# An antibody Fv against a Paracoccus AsnC family protein

The starting design is an antibody Fv set against a helix and the adjoining loop and strand of an AsnC family protein from Paracoccus. Nothing here is measured: all structures and outcomes come from a model that predicts structure.

Target: MRPVFVQFRCAPGKTYEVADAIYDREIVSELYSTSGDFDLLAKIYIPEDADVGHFLSEKLFDIPHISRTLTTMTFRAF

Starting design: VH: DVQLQESGPSLVKPSQTLSLTCSVTGDSIRLGYWSWIRKFPGNRLEYMGYVGNPEDIAYNPSLKSRISITRDTSKNQYYLDLNSVTTEDTATYYCANRQGTYWGQGTLVTVSA VL: DIVLTQSPATLSVTPGNSVSLSCRASQSVGFGLHWYQQKSHESPRLLIKAISKRLSGIPSRFSGSGSGTDFTLSINSVETEDFGMYFCQQAGLRSSTFGGGTKLEIK

The predicted pose of the binder on its target:
Amino acid sequence: MRPVFVQFRCAPGKTYEVADAIYDREIVSELYSTSGDFDLLAKIYIPEDADVGHFLSEKLFDIPHISRTLTTMTFRAF
Amino acid sequence: DVQLQESGPSLVKPSQTLSLTCSVTGDSIRLGYWSWIRKFPGNRLEYMGYVGNPEDIAYNPSLKSRISITRDTSKNQYYLDLNSVTTEDTATYYCANRQGTYWGQGTLVTVSA
Amino acid sequence: DIVLTQSPATLSVTPGNSVSLSCRASQSVGFGLHWYQQKSHESPRLLIKAISKRLSGIPSRFSGSGSGTDFTLSINSVETEDFGMYFCQQAGLRSSTFGGGTKLEIK
């Protein structure tokens, strides 16, 4: 299992609805509301044998009201 | 249909370690988040913590020095170890997914000399 | 630490009447406020998630409302199967606390 970080931009007024839908998927370790260009930041552990793009698309990206995502891969913890 | 079932001793002596097993059927525990909750006499509920994988564990701060939650994906089981128990740890122990939609039946553990 | 205070501790009601159960948080909790029912000798049952979202199979007489620190579970026209304990829960992904519960009993 390795962590990736996903930022979500949500439709106006929909951030809590999107956050609740992310909670329901039961794959998220941590979830925060954020300022700036994105509204949510999620920490997600992904199986090492999984395709990250496919895993996230299958598990998260069908949630309505997401207008943009940014996925940050990780390589080494310090 | 996801089902959870607690198993383990019903009686534990003070200062010993309480060890319980949650057996999960109907889905793999590999990707989910799996919790332990206990209910004291007098109907007070306490969230004890969860395990998702070894790096993704969280414990109630009040238990942090005594608790360990682990899993074995090959057996589709996860475990509670609570060290150095006292009579105040007497409770019904539940396993549940973190979302709270699936619960085991609960197992009463009495801590008594 | 967020403390959830439920009131009243016990609520006696005649079937057919409506009731409201209160849950007050020591600080604002966002949307992660849930309601459970627990009858004697049963496991807790999630009724309402995220303040107002009723789960599938939960009767429409149950509804949740509130924001910030003040939350309410409403039961319109209480039925005999509704008697038991009710708990609110504040749940983040990494931590959770429960209220002390309200016992709903026949008057």

Numbering runs sequentially along each chain, not by an antibody scheme. Binder residues are labelled heavy-chain or light-chain.

Light-chain K49 and K53 form salt bridges with target D20, and the former also pairs with D24. Light-chain F31 lies along the same helix, while light-chain L93 covers target Y23 and V28 through L31. Heavy-chain Y33, D56 and R98 hydrogen-bond around target V28 and S29, and heavy-chain L31 rests against target P47 and F55.

Each mutant is built on and compared with the incumbent, the best design so far.

## Heavy-chain Q99T

Swapping heavy-chain Q99 in CDR-H3 for threonine makes the modelled interaction stronger. Glutamine hydrogen-bonds to target D24 and touches E26. Threonine instead sits against Y23 and E26 and hydrogen-bonds to E26, as heavy-chain N97 now does too. The shorter polar side chain may fit better beside this glutamate. The mutant becomes the incumbent.

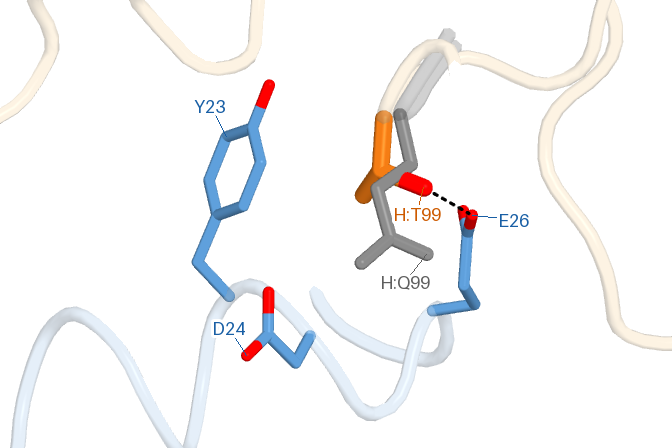
Heavy-chain Q99T, with the old side chain gray, the new one orange, and target Y23, D24 and E26 blue. Dashes in these pictures mark polar contacts in a single prediction; the description keeps to bonds found in a majority of the models.

## Heavy-chain N53I and E55F

With heavy-chain N53I and E55F in CDR-H2, the modelled interaction gets weaker. Isoleucine keeps the asparagine's contacts with target M1 and Y45. The glutamate only grazes those residues, and phenylalanine finds no lasting partner. Heavy-chain L31 also loses target P47. The added hydrophobic bulk seems to gain nothing, though neither swap can be blamed alone. Both are dropped.

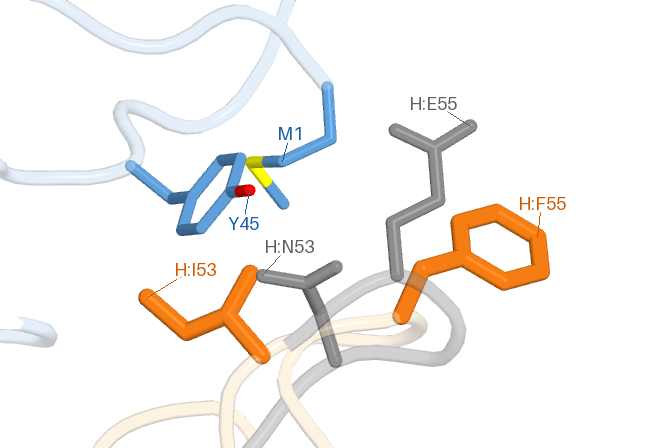
Heavy-chain N53I and E55F beside target M1 and Y45.

## Light-chain G92K and L93Y

Light-chain G92K and L93Y, in CDR-L3, leave predicted binding about the same. Glycine's faint contact with target Y23 and leucine's broad patch both disappear, and neither replacement settles on the target. Light-chain F31 loses target A19 and D20, and light-chain R94 loses E30. Heavy-chain R98 gains packing and a hydrogen bond with target Y23, which may compensate, but the contacts do not fully explain the tie. The incumbent stays.

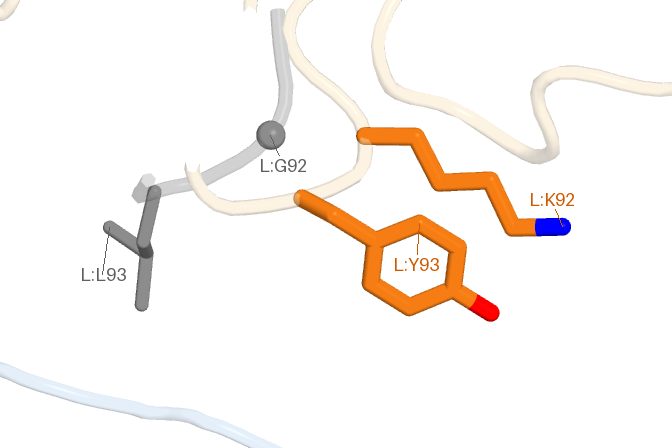
Light-chain G92K and L93Y, with the old binder laid onto the new pose and no target residue near enough to draw.

## Heavy-chain Y33I

The CDR-H1 mutant heavy-chain Y33I is far less likely to bind, by the model. Tyrosine lies across target E26 through S29 and hydrogen-bonds to the S29 backbone. With isoleucine, the Fv cannot be placed reliably. Its smaller side chain offers neither a flat ring nor a hydroxyl, and either loss could matter. Tyrosine stays.

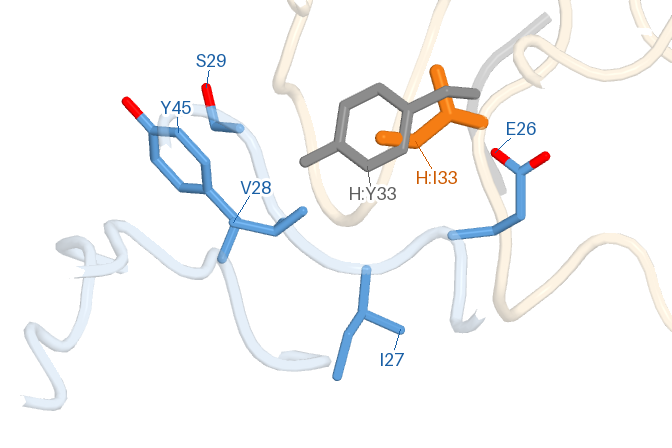
Heavy-chain Y33I with target E26, I27, V28, S29 and Y45.

## Heavy-chain N53R and R98Q

Pairing heavy-chain N53R with R98Q greatly weakens the modelled interaction. In the incumbent, the asparagine touches target M1 and Y45, and the CDR-H3 arginine hydrogen-bonds to the V28 backbone. The mutant has no dependable placement, so its contacts are unknown. Crowding in CDR-H2 and loss of the backbone bond are both plausible causes. Neither swap is kept.

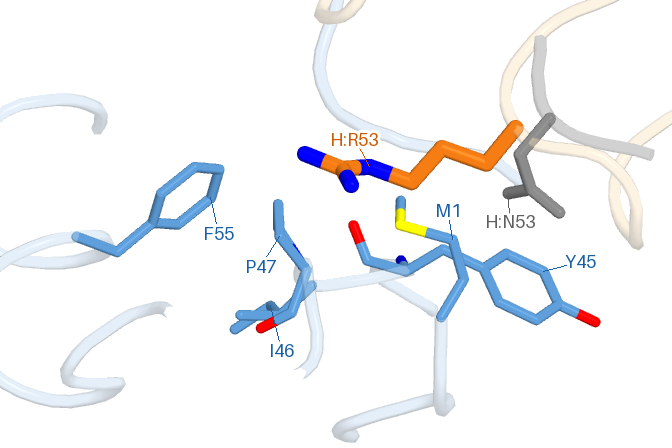
Heavy-chain N53R laid onto the earlier pose, near target M1, Y45, I46, P47 and F55.

## Heavy-chain R98E and light-chain R94Y

Heavy-chain R98E with light-chain R94Y makes binding far less likely, by the model. The first arginine bonds to the target V28 backbone, and the second, in CDR-L3, leans on E30. Without them, the predicted arrangement is uncertain. Removing two positive charges and adding a negative one probably suits this acidic surface poorly, but the swaps' effects cannot be separated. Both arginines remain.

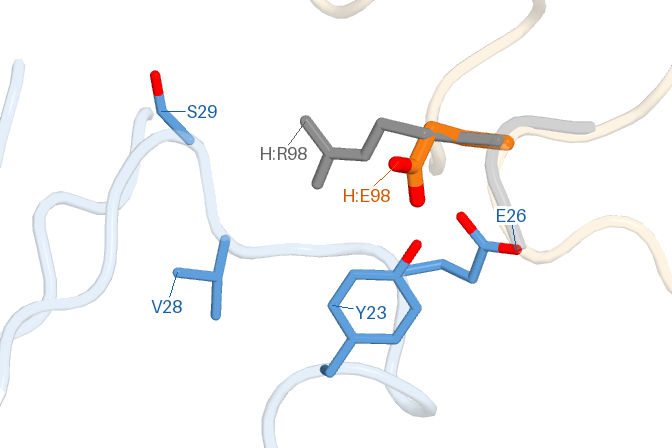
Heavy-chain R98E laid onto the earlier pose, with target Y23, E26, V28 and S29.

## Heavy-chain T99K

The modelled interaction holds roughly steady with heavy-chain T99K. Lysine still touches target E26, but trades threonine's hydrogen bond there, and its Y23 contact, for a bond to the D24 backbone. Heavy-chain N97 loses its bond to target E26, and heavy-chain Y33 its packing against S29. The position apparently accepts more than one polar arrangement. Threonine is retained.

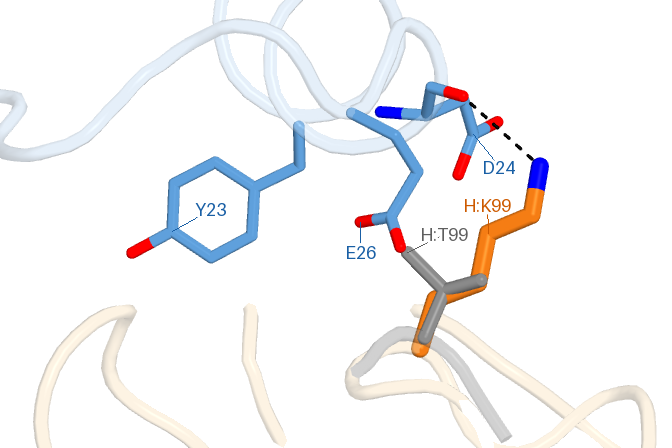
Heavy-chain T99K beside target Y23, D24 and E26.

## Heavy-chain E55D and light-chain A50G

Heavy-chain E55D and light-chain A50G together make little difference to predicted binding. The shortened acid still skims target Y45 but no longer reaches M1. In CDR-L2, alanine's contact with target D20 fades with glycine, and light-chain F31 loses Y16. These contacts may be peripheral. The incumbent is unchanged.

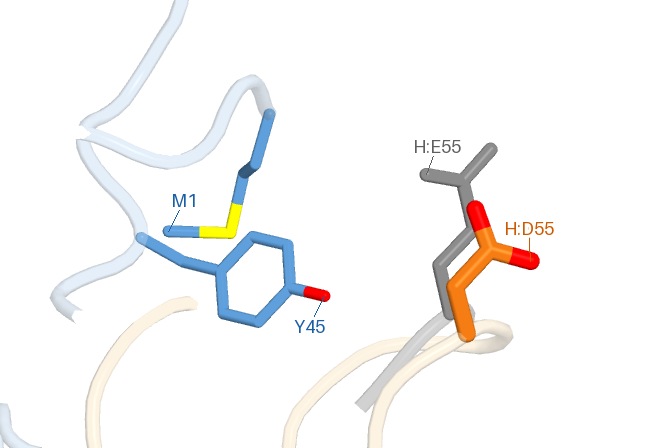
Heavy-chain E55D near target M1 and Y45.

## Heavy-chain D56I

Heavy-chain D56I, in CDR-H2, gives a much weaker modelled interaction. Aspartate hydrogen-bonds to target S29 and sits against Y45, whereas the mutant yields no trustworthy complex. Isoleucine cannot accept that bond, which suggests the serine needs a polar partner here. The swap is discarded.

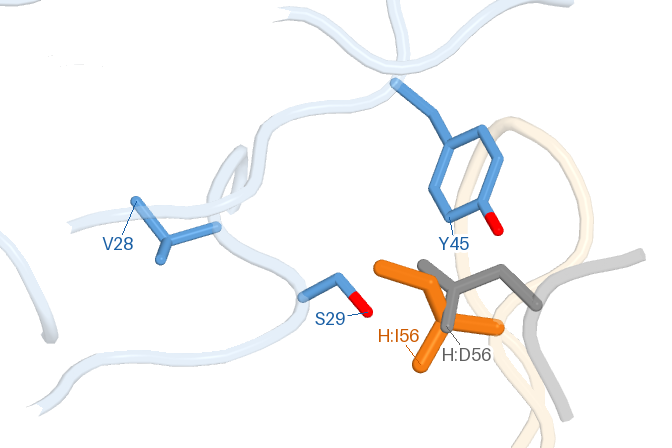
Heavy-chain D56I laid onto the earlier pose, with target V28, S29 and Y45.

## Heavy-chain G52N and light-chain G30L

Two glycine swaps, heavy-chain G52N and light-chain G30L, strengthen the modelled interaction. In CDR-L1, leucine rests against target Y16, which glycine hardly reaches. In CDR-H2, asparagine brushes target M1 and Y45, where glycine has no steady contact. Heavy-chain R98 also gains a backbone hydrogen bond to target Y23. Hydrophobic contact with the Y16 ring is a plausible contributor, but neither swap is tested alone. Both enter the incumbent.

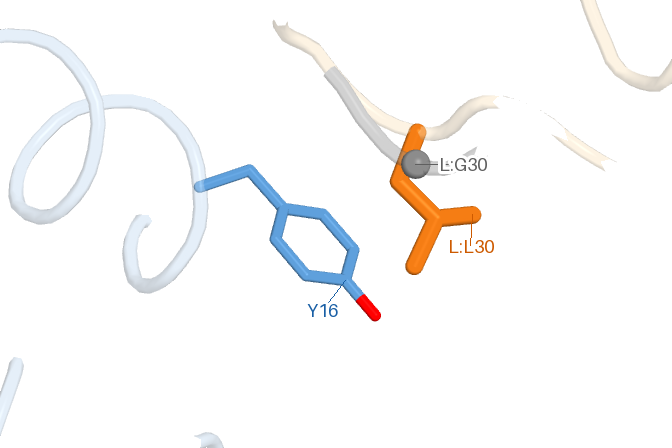
Light-chain G30L beside target Y16.

## Light-chain K49F

By the model, the framework swap light-chain K49F makes binding much less likely. Lysine forms salt bridges with target D20 and D24, a helical turn apart. With phenylalanine, no reliable placement emerges, probably because an uncharged ring cannot satisfy the two carboxylates. The incumbent stands.

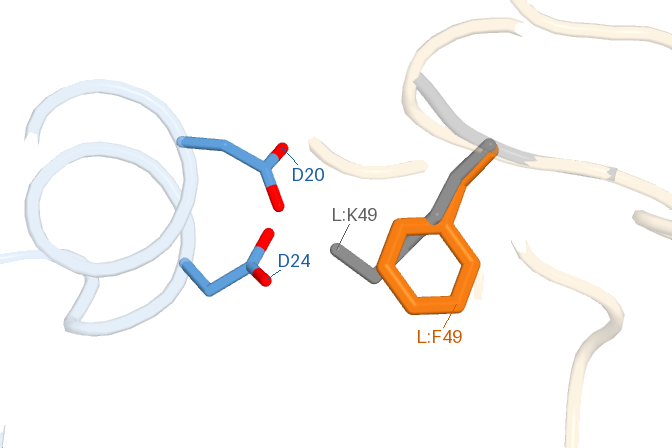
Light-chain K49F laid onto the earlier pose, with target D20 and D24.

## Heavy-chain N53S and light-chain K49R

The mutant carrying heavy-chain N53S and light-chain K49R is more likely to bind, by the model. Serine keeps the asparagine's contact with target M1. Arginine preserves the salt bridges to D20 and D24 and adds packing against D24, while heavy-chain E55 settles against target Y45. Arginine's broad charged head may span the acids better, although the serine could also contribute. Both swaps carry forward.

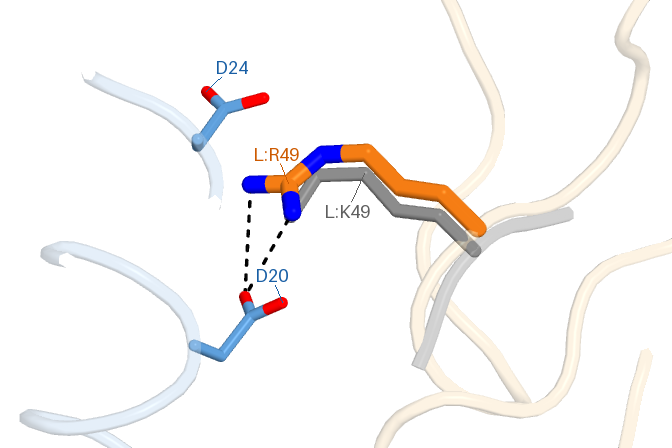
Light-chain K49R beside target D20 and D24.

## Heavy-chain S53A

Predicted binding is essentially unchanged by heavy-chain S53A. Alanine touches target M1 as serine does, and light-chain A91 picks up a contact with target Y23. The hydroxyl appears dispensable, but with no clear gain, serine stays.

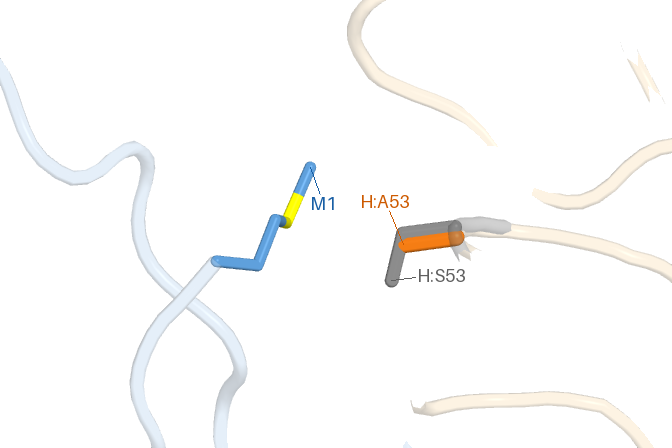
Heavy-chain S53A next to target M1.

## Heavy-chain L31S and light-chain A50H

Combining heavy-chain L31S with light-chain A50H weakens the modelled interaction sharply. The CDR-H1 leucine covers target P47 and F55, while serine only grazes S29. Histidine exchanges alanine's slight contact with target D20 for packing and a hydrogen bond at D24. Meanwhile, light-chain R49 loses its salt bridge to target D20, light-chain F31 loses Y16, and heavy-chain E55 loses Y45. The cause could be lost hydrophobic contact, disturbance at the acidic pair, or both. Neither swap is kept.

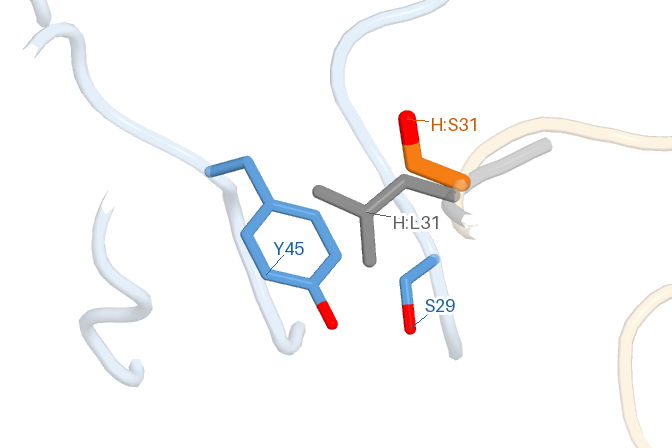
Heavy-chain L31S near target S29 and Y45, with the old binder laid onto the new pose.

## Light-chain R49W

Light-chain R49W leaves the Fv far less likely to bind, by the model. Arginine pairs with target D20 and D24, and the tryptophan mutant cannot be positioned with confidence. As with phenylalanine, the likely problem is a bulky neutral ring where the acids favor positive charge. Arginine remains.

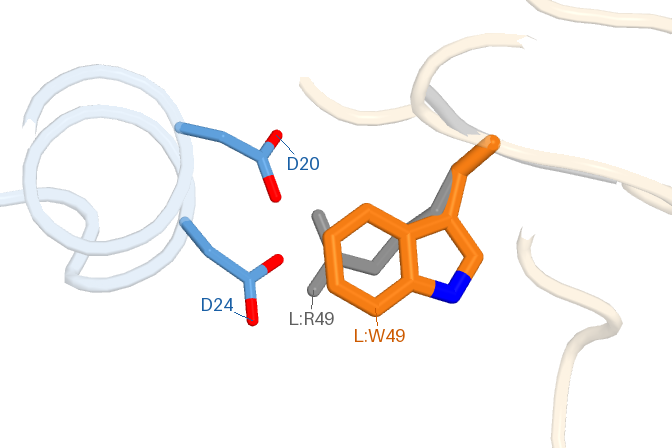
Light-chain R49W laid onto the earlier pose, with target D20 and D24.

## The final design and what the target favors

The best design carries heavy-chain G52N, N53S and Q99T with light-chain G30L and K49R. Its modelled interaction is far stronger than the starting design's, and its interface is predicted with confidence.

Final design: VH: DVQLQESGPSLVKPSQTLSLTCSVTGDSIRLGYWSWIRKFPGNRLEYMGYVNSPEDIAYNPSLKSRISITRDTSKNQYYLDLNSVTTEDTATYYCANRTGTYWGQGTLVTVSA VL: DIVLTQSPATLSVTPGNSVSLSCRASQSVLFGLHWYQQKSHESPRLLIRAISKRLSGIPSRFSGSGSGTDFTLSINSVETEDFGMYFCQQAGLRSSTFGGGTKLEIK

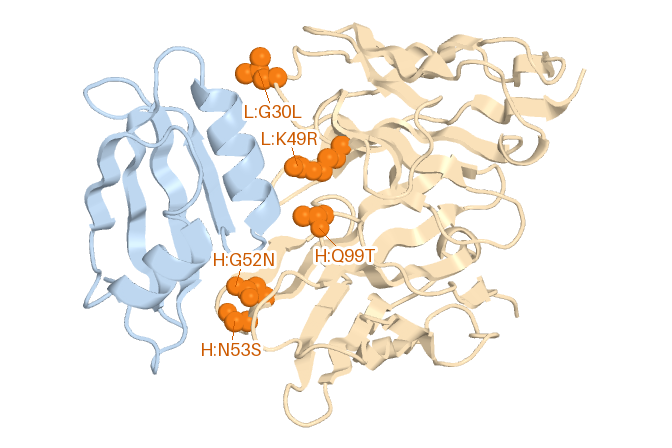
The final complex, with the target pale blue, the binder pale orange and side chains that differ from the start as orange spheres.

The predictions most clearly favor a positive side chain at light-chain 49 facing target D20 and D24, a tyrosine at heavy-chain 33 across E26 through S29, and a hydrogen-bonding aspartate at heavy-chain 56 beside S29. At heavy-chain 99, near target E26, threonine improves on glutamine, and lysine does about as well as threonine.

Paired swaps give less direct support for heavy-chain R98 at the target V28 backbone, heavy-chain L31 over P47 and F55, and light-chain L30 against Y16. Heavy-chain 53 accepts serine or alanine, and light-chain 92 and 93 tolerate a joint change despite the leucine's broad contact.

The predictions argue against replacing the charged or hydrogen-bonding anchors with hydrophobic side chains, and against stripping positive charge from the face that meets this acidic site.